The target is RNA polymerase factor sigma-70 from Actinomycetota.

Target sequence: MSTRTTDEQVFRELADTYRHELHLHCYRILGSFTDAEDAVQETLLAAWRGLDGFEGCSSLRTWLCRIATNRCLNAQRDAGRRRPPEPVPPFDPPEPSLRGEMTWLQPYPDELLERVADSEPGPEARYGTREAIELAFITGLQLLPPRQAAALVLRDVLCFPADEVASMLGTTETAIKGILQRARASLDKHRDGAAHRPSPQERELTRRFADAFTAADLDGVLSLLTDDAWLAMPPAPHEYHGLAAIAGFLRVTMAIPVERFTVTPTRANNQPAFRCRHGETSAGLMVLTLDGDRIRAITRFLHQK

Starting binder: EELTPELFFKEMNKIIKEYEESGGKDIEKTVSQLEQLLVILEFAGISGENEEFSKYEDKFYELEREYKRKLRQ

Nothing here is measured in a lab: every structure and every effect on binding is a computational prediction.

## Variant 1: E11I, K68R

The binder mutations E11I and K68R are predicted to improve binding. In helix 1, E11 lies against target P89, whereas I11 meets target F91, a natural partner for a nonpolar side chain. Binder E35 also gains a salt bridge to target R99 and a hydrogen bond to H238. Position 68 makes no lasting contact either way, so I11 is the likelier contributor. This variant becomes the reference.

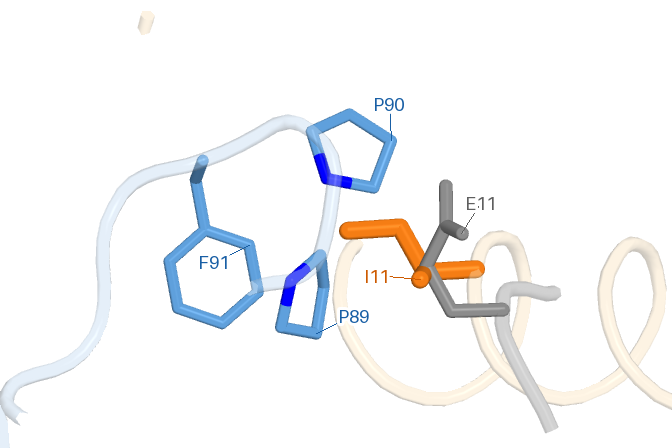
E11I, with the old side chain in gray, the new one in orange, and target P89, P90 and F91 in blue. Here and below, any dashes link polar atoms that lie close in one sampled model; the text counts only contacts that most of the models share.

## Variant 2: L3H, F43L

L3H with F43L gives a large predicted loss. F43, in helix 2, nestles in a mostly hydrophobic pocket, and the smaller leucine no longer reaches target F213, L231, L250 or T253. Near the binder's N-terminus, H3 keeps target F91 but loses V252. An underfilled pocket is a plausible cause, though both mutations remove packing.

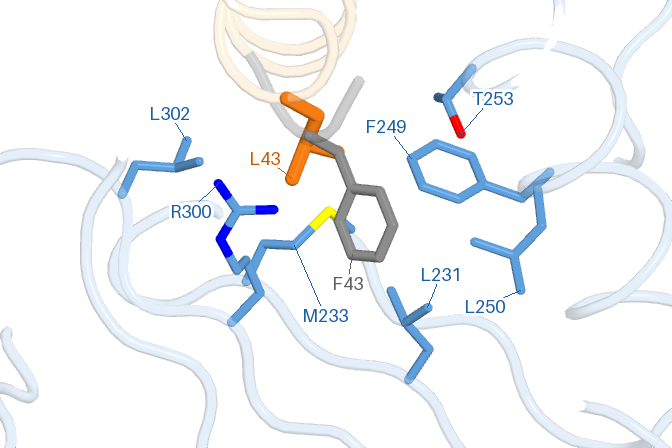
F43L among target L231, M233, F249, L250 and T253.

## Variant 3: G45W, E64W

With G45W and E64W, computed binding drops sharply. G45, in the loop after helix 2, only grazes target V258 and H278, and E64 in helix 3 has no stable partner. The variant cannot be placed reliably, so its contacts are unknown. The loop may need glycine's small size or backbone freedom.

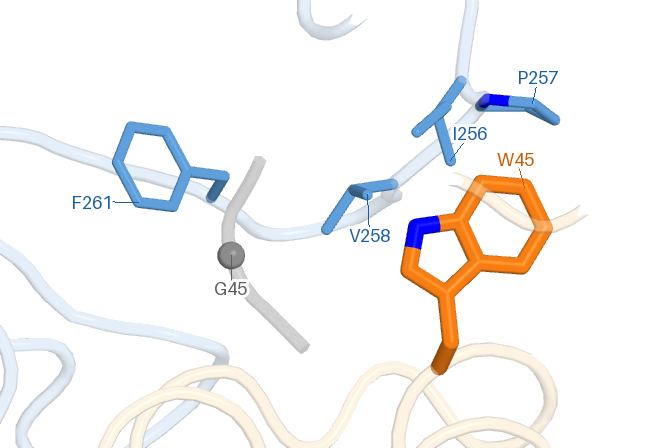
G45W laid onto the reference pose, near target I256, P257, V258 and F261.

## Variant 4: V31I, A44P

V31I and A44P leave predicted binding about the same. In helix 2, I31 picks up target R83, while P44 keeps target T253 and trades I256 for V258. Binder I11 and E35 let go of target F91 and H238, respectively, so gains and losses may cancel. Neither mutation is kept.

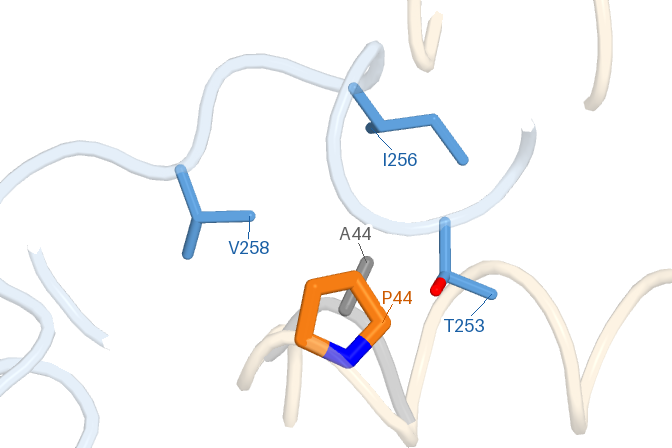
A44P beside target T253, I256 and V258.

## Variant 5: Q33L, V39Y

Computed binding holds level with Q33L and V39Y. Binder V39 touches target M233, A236 and H238; the longer tyrosine gives up M233 and adds P237 and L302. Also in helix 2, L33 loses glutamine's faint contact with target P87. The rearrangement brings no net benefit, and the reference stands.

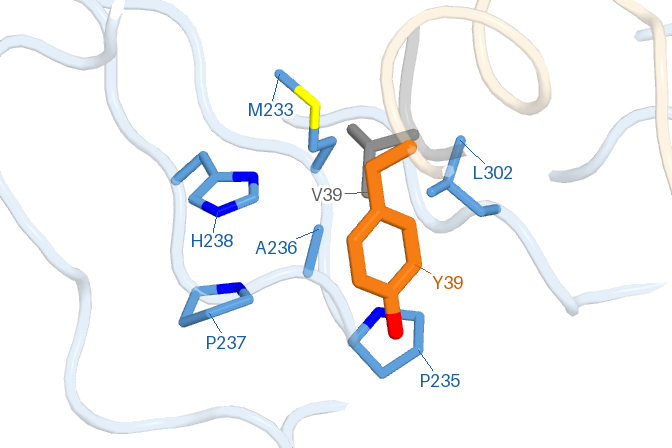
V39Y with target M233, A236, P237, H238 and L302.

## Variant 6: L37I, Y61F

L37I and Y61F are predicted to impair binding. L37 in helix 2 rests on target F91, but isoleucine, which branches closer to the backbone, hardly reaches it. Binder L3 loses that ring too. In helix 3, F61 lacks tyrosine's marginal contact with target H303. Poorer coverage of target F91 seems the likelier explanation.

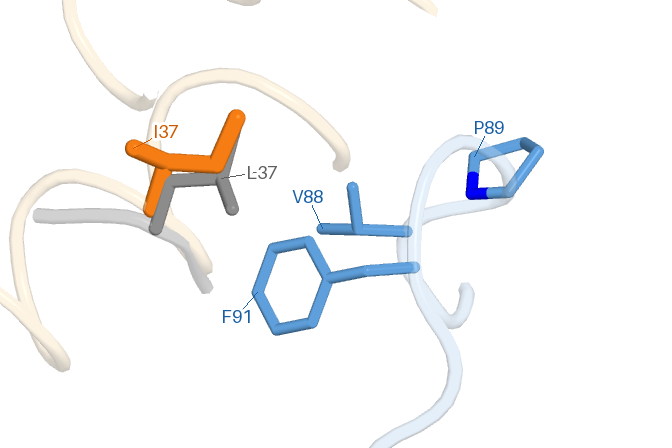
L37I near target V88, P89 and F91.

## Variant 7: V31D, R68Q

A large predicted loss follows V31D and R68Q. Neither binder position contacts the target steadily in the reference, and the variant has no trustworthy placement, so contacts do not explain the result. Aspartate may destabilize helix 2, and both mutations make the binder more negative.

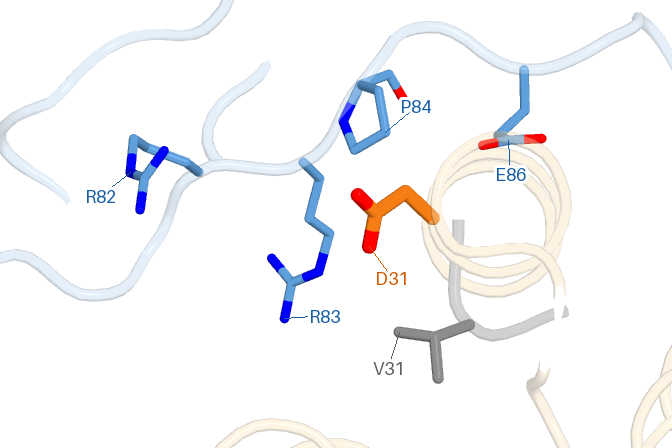
V31D superimposed on the reference pose, with target R82, R83, P84 and E86.

## Variant 8: E42M, G45Y

E42M and G45Y are predicted to impair binding severely. Binder E42 lies against target L302 and hydrogen-bonds to H303, a bond methionine is poorly suited to replace. Tyrosine puts bulk into the loop at 45. No dependable complex emerges; the resemblance to variant 3 casts suspicion on losing glycine.

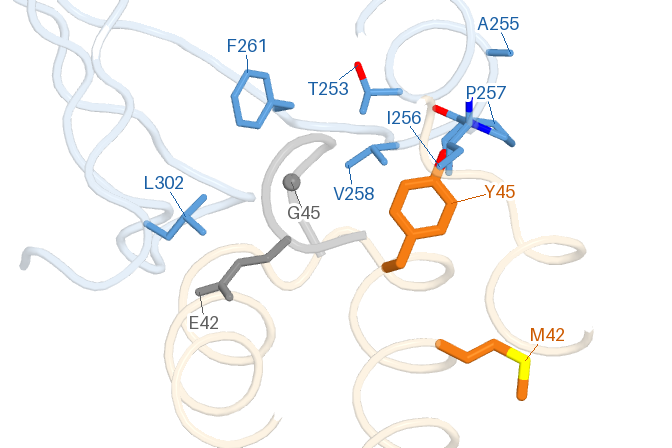
E42M and G45Y laid onto the reference pose, near target I256, V258, F261 and L302.

## Variant 9: E35Q, F43M

Computed binding goes down with E35Q and F43M. Neutral Q35 stays against target P237 and H238 but loses the R99 salt bridge and the H238 hydrogen bond. M43 retains target M233, F249 and T253 yet misses F213, L231 and L250. Like leucine, methionine appears to fill the pocket less well than the ring, though either mutation could cause the loss.

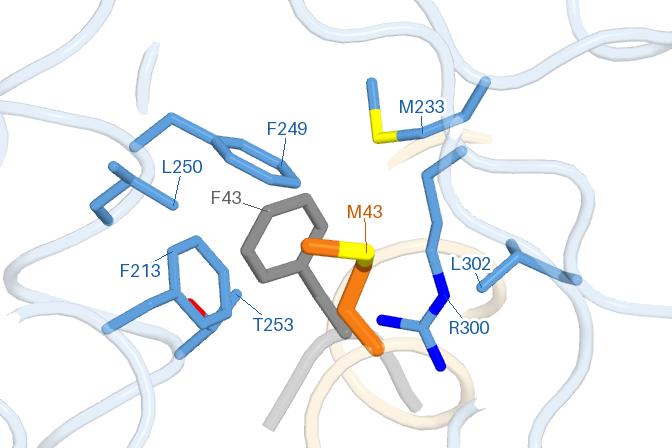
F43M among target F213, M233, F249, L250 and T253.

## Variant 10: A44W, G45A

A44W with G45A produces a steep predicted loss. At the end of helix 2, A44 fits against target T253 and I256, where tryptophan may be too large. Even alanine at 45 could restrict the adjoining turn. Both ideas are tentative, since the variant's position on the target is uncertain.

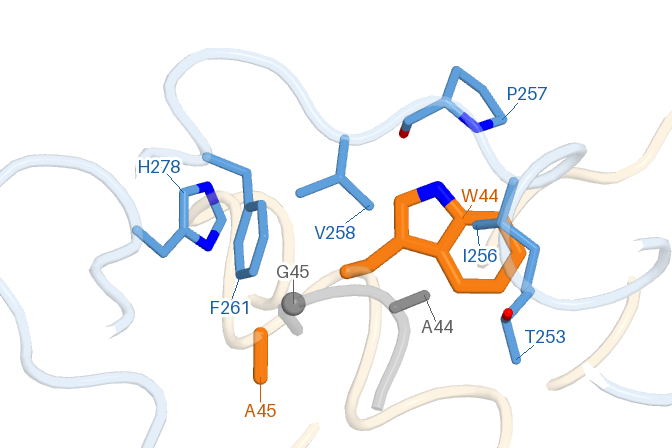
A44W and G45A overlaid on the reference pose, with target T253, I256, V258 and H278.

## Variant 11: E35Q, Y67F

E35Q and Y67F send computed binding far down. Q35 again loses target R99 and now only brushes P237 and H238, while F67 in helix 3 loses a glancing contact with target R82. The binder shifts, and its L3 and F8 leave target F91. The loss exceeds that of variant 9, which shares E35Q, suggesting that Y67F contributes.

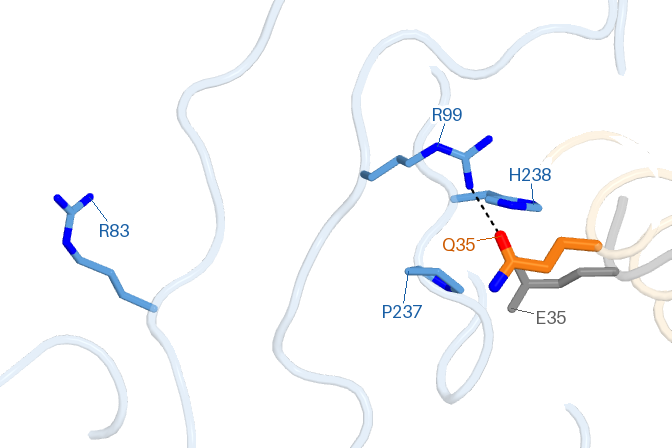
E35Q with target R83, R99, P237 and H238.

## Variant 12: F8P, Q33M

For F8P and Q33M, the predicted loss is large. Binder F8 spans target F91 and I256; proline holds neither and may distort helix 1. M33 has no steady partner, but neither does L33 in the neutral variant 5, which points toward F8P.

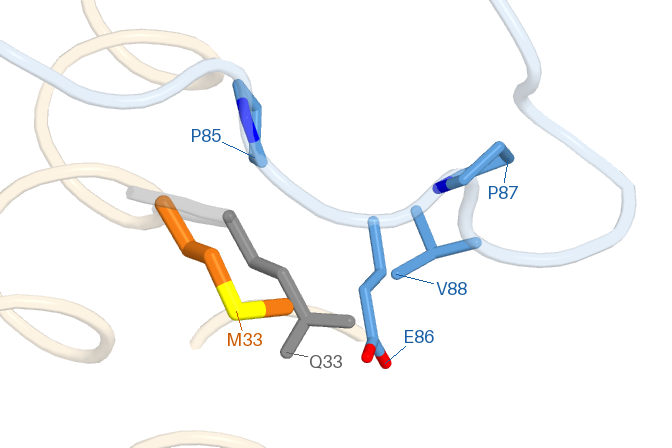
Q33M beside target P85, E86, P87 and V88.

## Variant 13: S47P, G48T

S47P and G48T bring a predicted gain. In the loop before helix 3, S47 only skims target T281 and G48 has no lasting contact. Now P47 sits against target H278 and T48 against H303. Binder D58 and Y61 also engage target K305, through a salt bridge and packing, although a few contacts lapse, including binder I11 with target F91. A stiffer loop may help seat this region. Both mutations join E11I and K68R in the new reference.

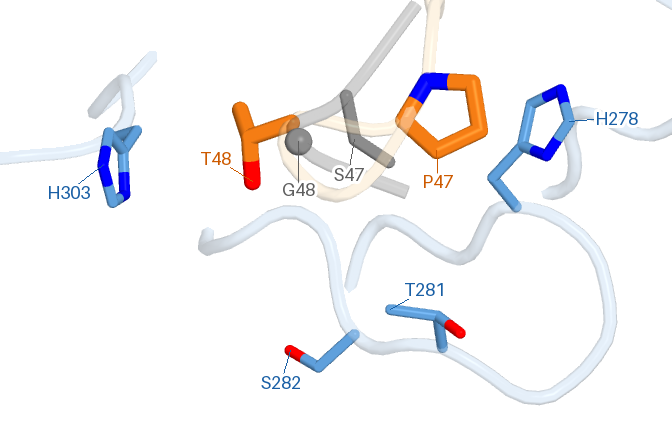
S47P and G48T near target H278, T281, S282 and H303.

## Variant 14: E57P, Y67F

E57P and Y67F are predicted to impair binding greatly. Binder E57 scarcely touches target H303, Y67 has no stable partner, and neither replacement has one. Yet binder E42 and T48 lose their packing against target H303, and the salt bridge to target K305 breaks. Proline may disrupt helix 3, but Y67F also features in the large loss of variant 11.

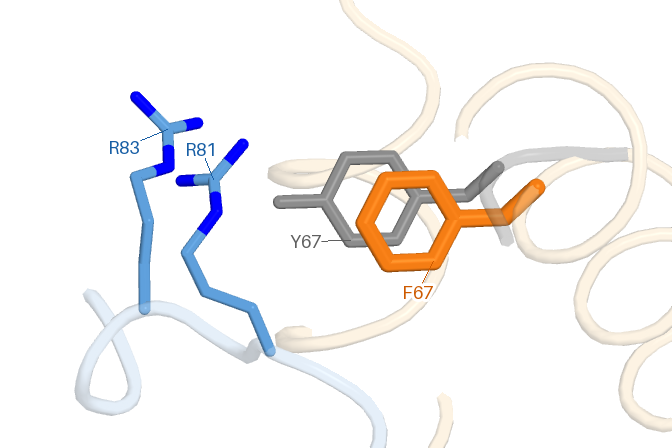
Y67F with target R81 and R83.

## Variant 15: Q36F, E64Q

Q36F and E64Q make little difference to computed binding. In helix 2, F36 keeps glutamine's contacts with target P85 and P93 but lacks its hydrogen bond to the P94 backbone, so that bond appears dispensable here. Position 64 stays off the interface. The reference is unchanged.

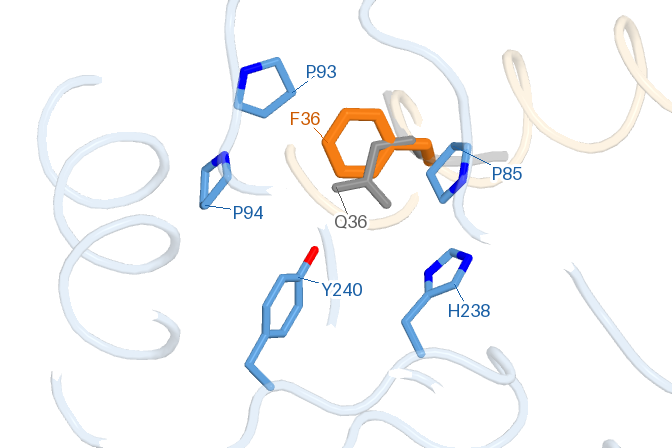
Q36F among target P85, P93, P94, H238 and Y240.

## Variant 16: V39F, E64K

V39F with E64K lowers predicted binding. F39 keeps target A236 and L302 but loses M233 and H238. The binder shifts, separating its Q36 from target P85 and its I40 from target F91. Because tyrosine at 39 is tolerated in variant 5, bulk alone is an incomplete explanation; the charge reversal at 64 may matter.

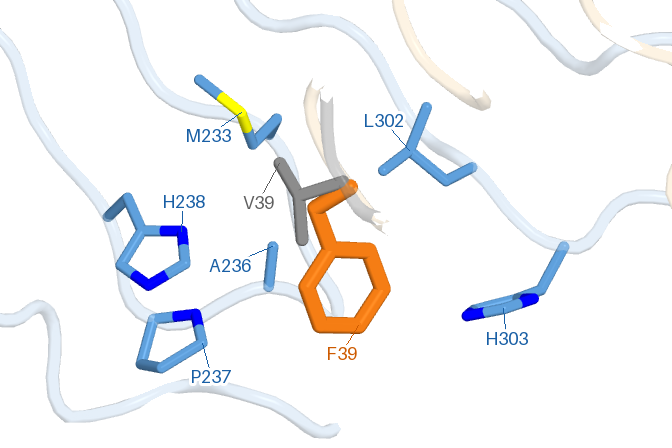
V39F with target M233, A236, H238 and L302.

## What the predictions favor

The best design is variant 13, carrying E11I, S47P, G48T and K68R, with a confidently modelled interface and better predicted binding than the start.

Final binder: EELTPELFFKIMNKIIKEYEESGGKDIEKTVSQLEQLLVILEFAGIPTENEEFSKYEDKFYELEREYRRKLRQ

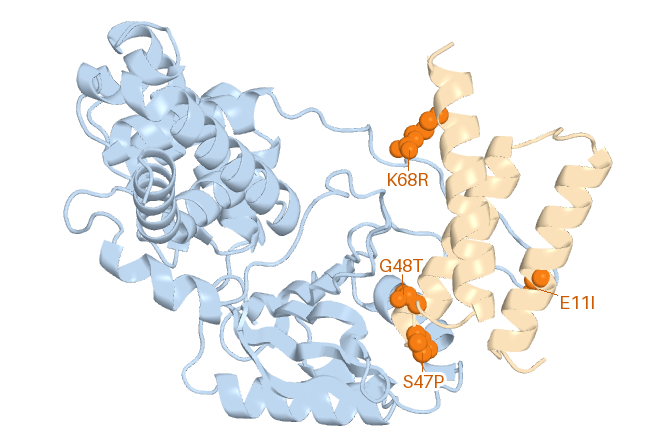
The final complex, with the target in pale blue, the binder in pale orange and the mutated side chains as orange spheres.

The predictions favor phenylalanine at binder position 43, filling the target pocket lined by F213, L231, M233, F249 and L250. They also favor nonpolar side chains around target F91, supplied by binder L3, F8, L37 and I40, with I11 nearby on target V88. Glutamate at binder 35 is preferred beside target P237 and H238. The end of helix 2 and its loop appear best served by a compact residue at 44, glycine at 45, and the P47 and T48 pair against target H278 and H303.

Binder positions 33, 36 and 39 accept some substitutions without predicted gain. The changes to avoid are shrinking F43, replacing G45, adding tryptophan at 44, placing proline at 8 or 57, and probably V31D, L37I and Y67F. Since every mutation is tested alongside another, each of these preferences remains an inference.